# Nanobody edits against a Phenylobacterium general stress protein

The target is a general stress protein from Phenylobacterium sp. containing an FMN-binding split barrel domain: MTKASNNGEAVQKLLWGAIAERGAGMLSLTKSGLHAQPMLAIAERRCNRLWFVARRDSELAREIGDGGCCAFVYQDGDLMASISGALHLAEDRHRLARYWSAKVAAWAPEGPKDPRLTLLRMDCVDAEVWLAGFGLSKFVWEIAGPGGRPQPLLDLADRAHATLH

The starting binder is a 123-residue nanobody: QVQLVESGGGLAKPGGSLRLSCVATGTTLKPIILGWYRQAPGKDRELVAEILLRRRREYADSVKGRFTISRDDAKNAVYLQMSDLKSEDTAVYYCNIDVVDPGGGDFNVDEYWGQGTRVTVSS

The predicted pose of the binder on its target:
Amino acid sequence: MTKASNNGEAVQKLLWGAIAERGAGMLSLTKSGLHAQPMLAIAERRCNRLWFVARRDSELAREIGDGGCCAFVYQDGDLMASISGALHLAEDRHRLARYWSAKVAAWAPEGPKDPRLTLLRMDCVDAEVWLAGFGLSKFVWEIAGPGGRPQPLLDLADRAHATLH
Amino acid sequence: QVQLVESGGGLAKPGGSLRLSCVATGTTLKPIILGWYRQAPGKDRELVAEILLRRRREYADSVKGRFTISRDDAKNAVYLQMSDLKSEDTAVYYCNIDVVDPGGGDFNVDEYWGQGTRVTVSS
Repeated sequence: MTKASNNGEAVQKLLWGAIAERGAGMLSLTKSGLHAQPMLAIAERRCNRLWFVARRDSELAREIGDGGCCAFVYQDGDLMASISGALHLAEDRHRLARYWSAKVAAWAPEGPKDPRLTLLRMDCVDAEVWLAGFGLSKFVWEIAGPGGRPQPLLDLADRAHATLH
Repeated sequence: QVQLVESGGGLAKPGGSLRLSCVATGTTLKPIILGWYRQAPGKDRELVAEILLRRRREYADSVKGRFTISRDDAKNAVYLQMSDLKSEDTAVYYCNIDVVDPGGGDFNVDEYWGQGTRVTVSS
């Protein structure tokens, strides 16, 4: 019956929903010579974050340093995305245990208590999203607020609530 | 002008079946999310089922195994087959679609809602 513009909300739903179901993609550090690495993303949509289980002795984990600009490249069927953000080592054994699942186990056979495993946290800043069948037209989505810092999902939902006539 | 025309609601007995239909008219644009929501008296509107793009179907836990969503691209239609109806399924059911409105370099997504069709399940 009625029309409402929701430019960001539908695209966000498609992207976050796809990643939550099938989180495999390629993660890279923007200023590193290291090729992008296959990673399983664990979505925390509420905080616009992606989490990854990785070995702390991996080349990727060693190259993060004090944090670094990163990209997560994602494709699932008709949906393609490049998500930019900041990547950090996050020592959080409680969260690692809470996020552990059969999907994660397939990517990290060491098990949830192995001390070689750690979490990587990606604080998402923006994304470009493409849908197959619409050519190379894209949706550009600013995920973080002004200044590029991560925003809690509750704050983004409040700020993104726009009613167009 | 896009309009959503819903049909198929009505009265059913517990264990019975209904098929809801929603036909979108006035658009040549592709829907990317198609779904059904419901609102029972005194409750918030809730998602019942949706199709994301052409492949992924999502269902509320309360209807899994009993309801099936489907689409017919040629008719610009989305359907909800409801089986094994329960009194808890009594609600107004709303069709909802998100449609791409193509631009030159960027695209918009427009959301449309139907007027609702009432489903009543009682003995």

The binder's CDR1 and CDR2 meet a helical target surface bearing Ala10, Lys13, Leu14 and Glu21. CDR3 runs along the target's N-terminus and reaches its Leu131–Phe139 segment. Numbering is sequential along each chain and follows no antibody scheme.

All structures and outcomes here are computed, and none comes from an assay. Each mutant edits the running best binder, initially the starting design.

## The helix face and its flanks

The first mutant has glycine in place of Leu53, aspartate in place of Gly104 and threonine in place of Tyr112. Leu53 contacts target Leu14 and Leu131, Tyr112 meets target Lys3, and Gly104 has no steady partner. Predicted engagement is reduced relative to the running best. No reliable pose emerges, but lost nonpolar contact is a plausible cause.

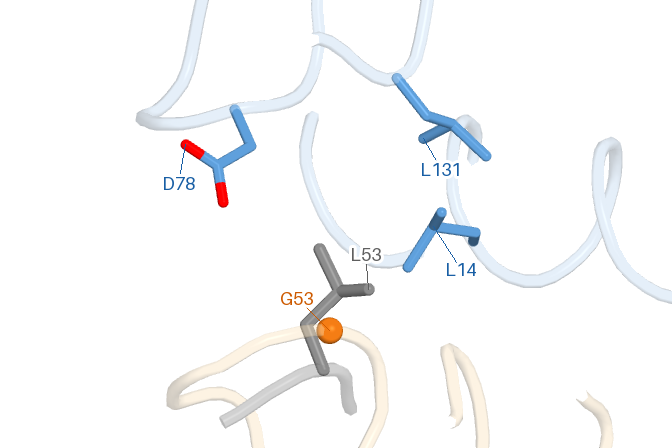
Glycine (orange) in place of binder Leu53 (gray), with target Leu14, Asp78 and Leu131 (blue). Dashes in these pictures mark polar contacts in a single prediction; some don't hold up in repeat predictions, and the text doesn't count them.

Tyrosine in place of Ile33, which rests against target Ala10 and Leu14, accompanies glutamine in place of Tyr112. The binder is predicted to underperform the running best. Its placement is uncertain; an aromatic ring may crowd the helix, or the loss of Tyr112 may matter.

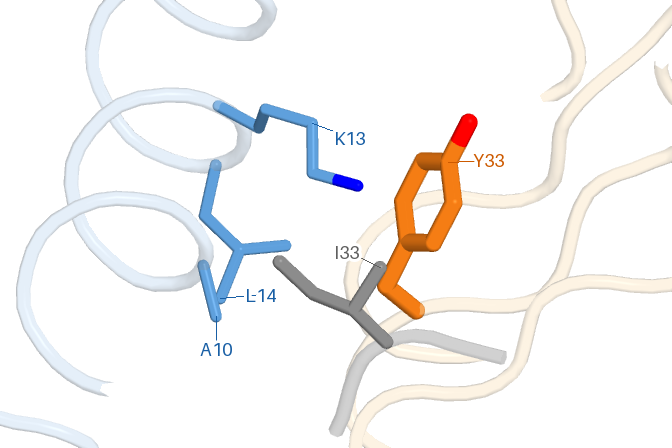
Tyrosine in place of binder Ile33, with target Ala10, Lys13 and Leu14.

Next come lysine in place of Arg55, which salt-bridges target Asp76, and isoleucine in place of Asp98, which hydrogen-bonds to target Asn6 and touches Ala10. In silico, these edits should leave affinity about the same, and they are not retained. Lys55 has no steady contact and Ile98 keeps only target Ala10. A new backbone hydrogen bond between binder Phe107 and target Lys138 may offset the losses.

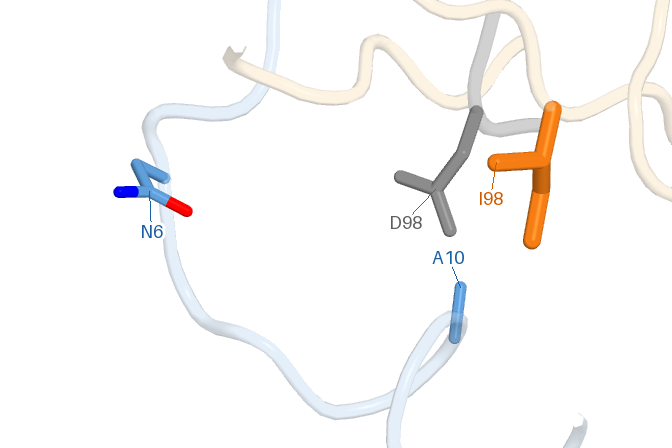
Isoleucine in place of binder Asp98, with target Asn6 and Ala10.

Isoleucine in place of Lys30, lysine in place of Arg56 and aspartate in place of Tyr112 alter the partners of target Phe134, Glu21 and Lys3, respectively. Of the two designs, the better predicted binder is the running best. Without a dependable pose, the cause remains unresolved.

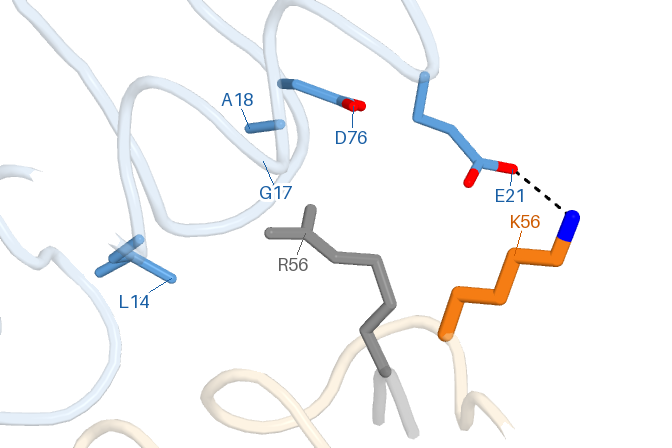
Lysine in place of binder Arg56, with target Leu14, Gly17, Ala18, Glu21 and Asp76.

Alanine in place of Ile33 is paired with methionine in place of Val100, which touches target Phe134. Modelled engagement is reduced. The geometry is uncertain, but alanine may leave a gap against the helix.

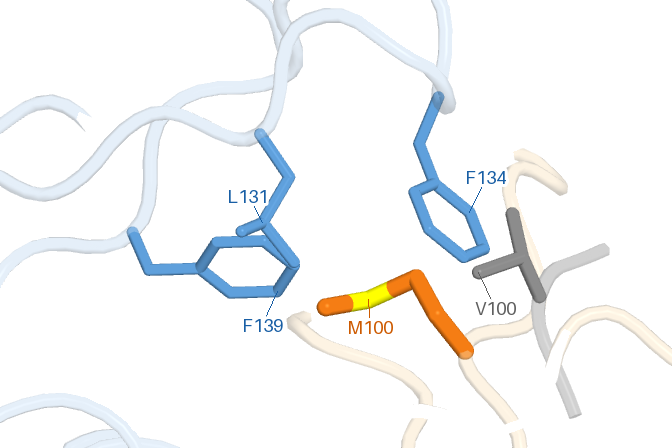
Methionine in place of binder Val100, with target Leu131, Phe134 and Phe139.

The same positions then take asparagine in place of Ile33 and leucine in place of Val100. This mutant is expected to underperform the running best. It has no trustworthy pose; a polar amide probably suits target Ala10 and Leu14 poorly.

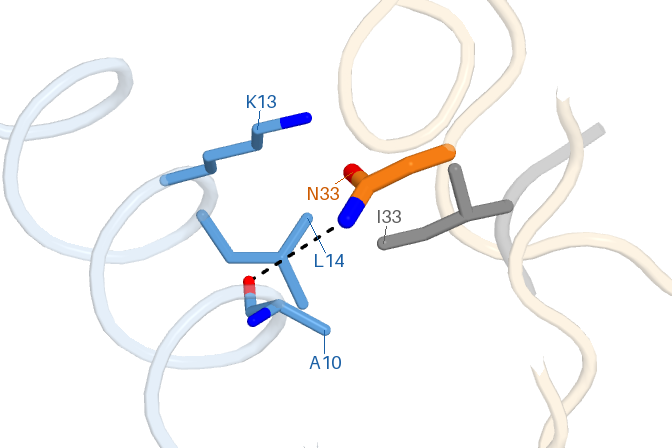
Asparagine in place of binder Ile33, with target Ala10, Lys13 and Leu14.

Arginine in place of Glu50, the salt-bridge partner of target Lys13, comes with lysine in place of Arg55. Computed affinity falls. Although the complex is poorly defined, charge reversal beside target Lys13 is the likelier cause, since Lys55 appears in an earlier neutral mutant.

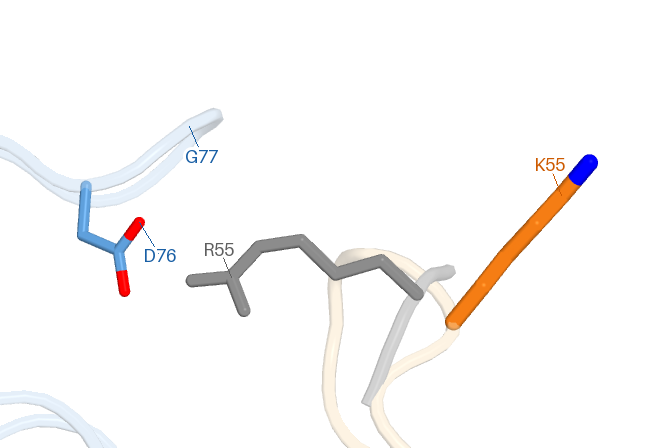
Lysine in place of binder Arg55, overlaid on the earlier design's pose, with target Asp76 and Gly77.

Another mutant carries valine in place of Ile33 and alanine in place of Gly103, which has no steady target contact. Of the two, the running best is predicted to bind better. No clear pose results. Losing even one carbon against the helix may be costly, or alanine may constrain CDR3.

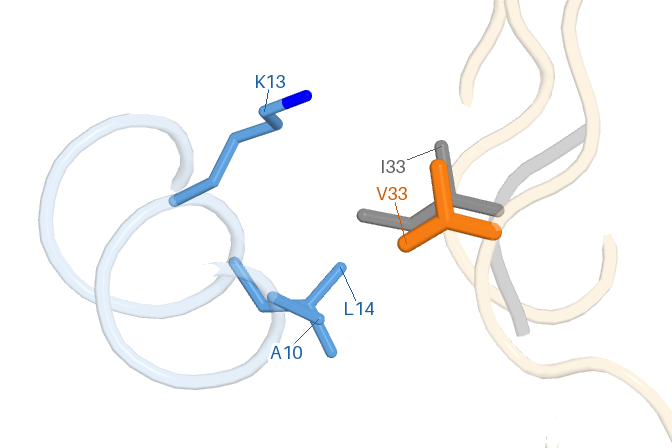
Valine in place of binder Ile33, with target Ala10, Lys13 and Leu14.

Threonine in place of Ile33 and asparagine in place of Leu52 change two neighbours of target Leu14. Predicted engagement drops. The binder cannot be placed confidently, perhaps because polar groups make poor partners for that leucine.

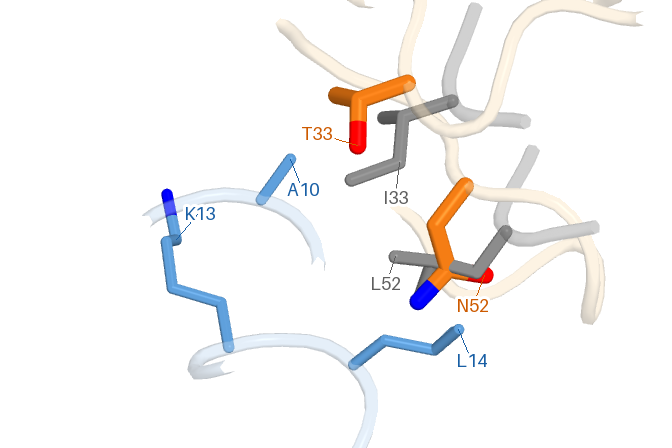
Threonine and asparagine in place of binder Ile33 and Leu52, with target Ala10, Lys13 and Leu14.

Leucine in place of Lys30 and aspartate in place of Arg55 alter contacts with target Phe134 and Asp76. The mutant is predicted to underperform the running best. With no reliable geometry, the effects of the two edits cannot be separated.

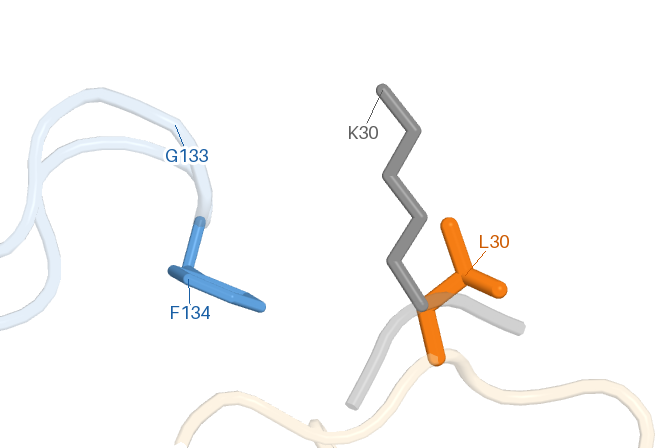
Leucine in place of binder Lys30, with target Gly133 and Phe134.

Histidine in place of Arg56, which salt-bridges target Glu21, accompanies threonine in place of Val100, beside target Phe134. In silico, the pair should lower affinity. The pose is unsettled; lost charge pairing or a hydroxyl beside the aromatic ring could contribute.

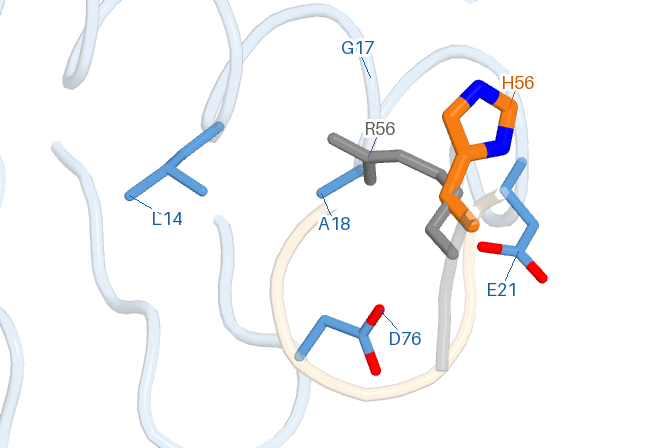
Histidine in place of binder Arg56, with target Leu14, Gly17, Ala18, Glu21 and Asp76.

## CDR3 and the strand around target Ser137

The next mutant has isoleucine in place of Arg56, aspartate in place of Phe107 and isoleucine in place of Val109. Arg56 pairs with target Glu21, and Phe107 covers target Val11, Leu131 and Ser137–Phe139. Val109 touches target Ala10 and bonds through its backbone to target Asn6 and Asn7. The better predicted binder is the mutant, which becomes the running best.

Ile56 lies against target Ala18 and Glu21, while Asp107 hydrogen-bonds to target Ser137 and touches Phe139. Ile109 keeps the backbone bonds and adds packing against target Asn7 and Phe139. These gains may outweigh lost contact with target Leu131, though no single edit can be credited.

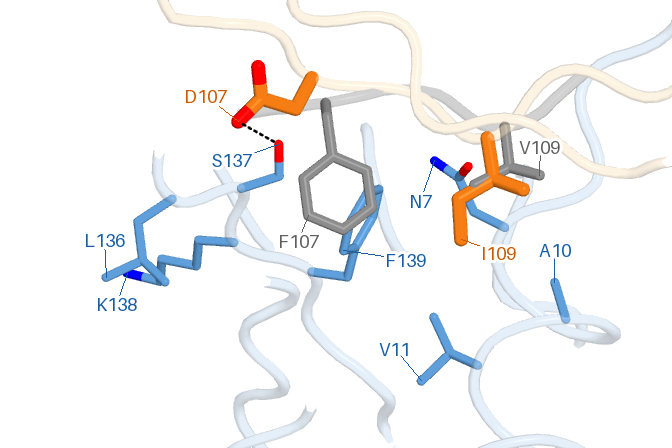
Aspartate and isoleucine in place of binder Phe107 and Val109, with target Asn7, Ala10, Val11 and Leu136–Phe139.

Methionine in place of Leu29, which has no steady partner, joins glutamate in place of Asp107, which bonds to target Ser137. Predicted engagement is comparable, so the running best stands. Glu107 trades that bond for a backbone hydrogen bond to target Asn7. New packing elsewhere against target Leu131 and Phe139 may balance contacts lost at target Lys3 and Ala4.

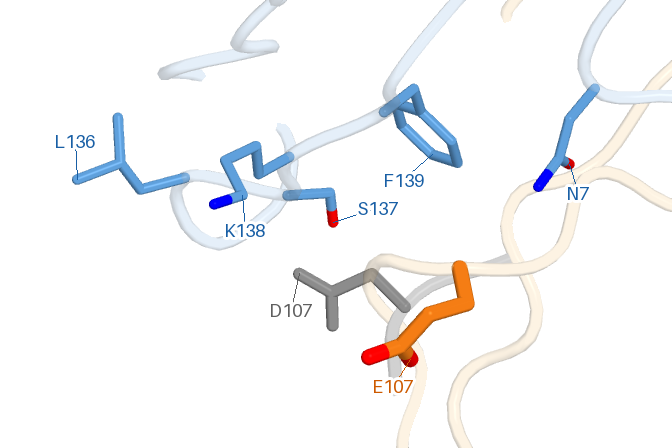
Glutamate in place of binder Asp107, with target Asn7 and Leu136–Phe139.

Asparagine in place of Asp98, which bonds to target Asn6, comes with arginine in place of Pro102, which makes no steady contact. The binder is predicted to outperform the running best, and both edits are carried forward. Asn98 keeps its bond, Arg102 hydrogen-bonds to target Ser137, and binder Glu58 gains a salt bridge with target Arg45. The added polar contacts may explain the gain.

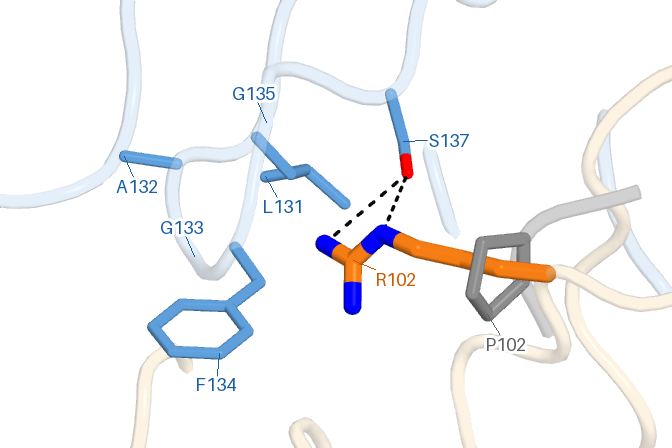
Arginine in place of binder Pro102, with target Leu131–Gly135 and Ser137.

## CDR2 beside target Asp76

Glycine in place of Leu29, still without a steady partner, accompanies aspartate in place of Arg55, still paired with target Asp76. In silico, these edits should raise affinity, and the mutant becomes the running best. Neither new residue holds a target contact, but binder Arg54 now lies against target Asp76 and Arg22, despite the latter's like charge. The benefit may come from loop rearrangement. It appears to depend on context, since Asp55 fares worse in the earlier mutant with Leu30.

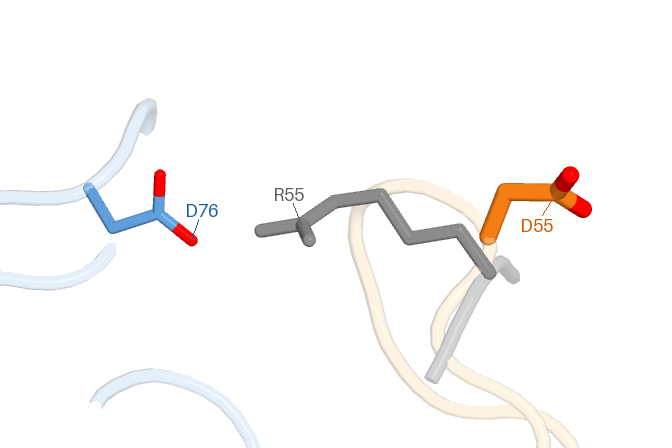
Aspartate in place of binder Arg55, with target Asp76.

## CDR3 along the target's N-terminus

Threonine in place of Asn98 and phenylalanine in place of Asp101 alter a hydrogen-bond partner of target Asn6 and a salt-bridge partner of target Lys3. Of the two designs, the running best is expected to bind better. Thr98 only grazes target Ala10, Phe101 finds no steady partner, and binder Arg102 loses its bonds to target Leu131 and Ser137. These polar losses probably account for the decline.

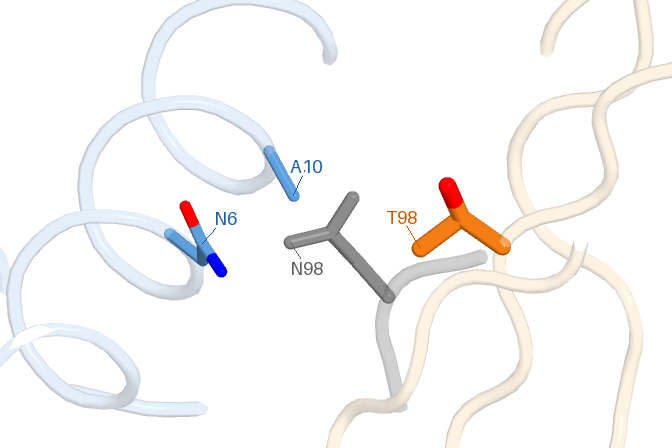
Threonine in place of binder Asn98, with target Asn6 and Ala10.

Valine in place of Asn108, which hydrogen-bonds to target Asn7, is combined with valine in place of Ile109, beside target Asn7, Ala10 and Phe139. Modelled engagement is reduced. Val109 preserves its position's contacts, whereas Val108 merely brushes target Asn7 and Phe139. The missing amide bond is a likely factor, as is the lost bridge between binder Asp101 and target Lys3.

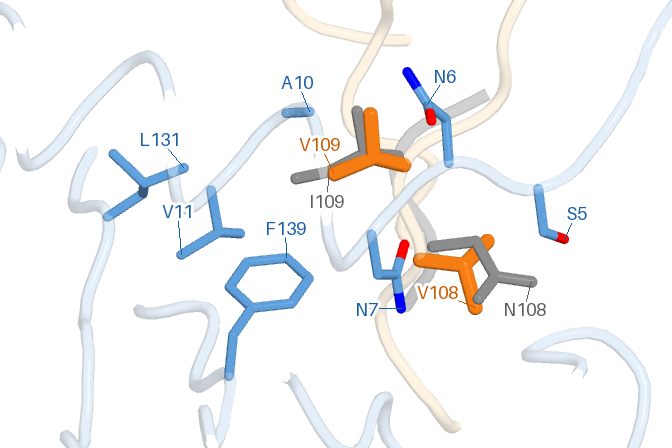
Valines in place of binder Asn108 and Ile109, with target Ser5–Asn7, Ala10, Val11, Leu131 and Phe139.

## The whole interface

The best design overall is: QVQLVESGGGLAKPGGSLRLSCVATGTTGKPIILGWYRQAPGKDRELVAEILLRDIREYADSVKGRFTISRDDAKNAVYLQMSDLKSEDTAVYYCNINVVDRGGGDDNIDEYWGQGTRVTVSS

It carries Gly29, Asp55, Ile56, Asn98, Arg102, Asp107 and Ile109. It is predicted to bind far better than the start, with moderate confidence in the modelled interface.

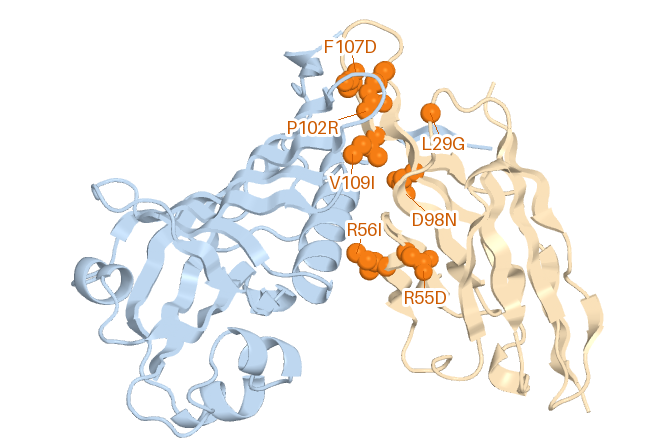
The final complex, with the target pale blue, the binder pale orange and side chains that differ from the start as orange spheres.

At the target helix, the predictions favor aliphatic binder residues: Ile32, Ile33 and Leu53 around target Leu14, and Ile56 against target Ala18. They also favor acidic Glu50 opposite target Lys13. Along the N-terminus, they favor backbone pairing through binder Ile109 and Glu111, amides at 98 and 108 for target Asn6 and Asn7, and aspartates at 101 and 110 for target Lys3. Binder Arg102 and Asp107 supply hydrogen bonds to target Ser137, and binder Arg54 pairs with target Asp76.

The predictions disfavor replacing binder Ile33 or Tyr112, reversing the charge at 50, and putting nonpolar residues at 101 or 108. Because every mutant combines edits, each of these preferences remains an inference.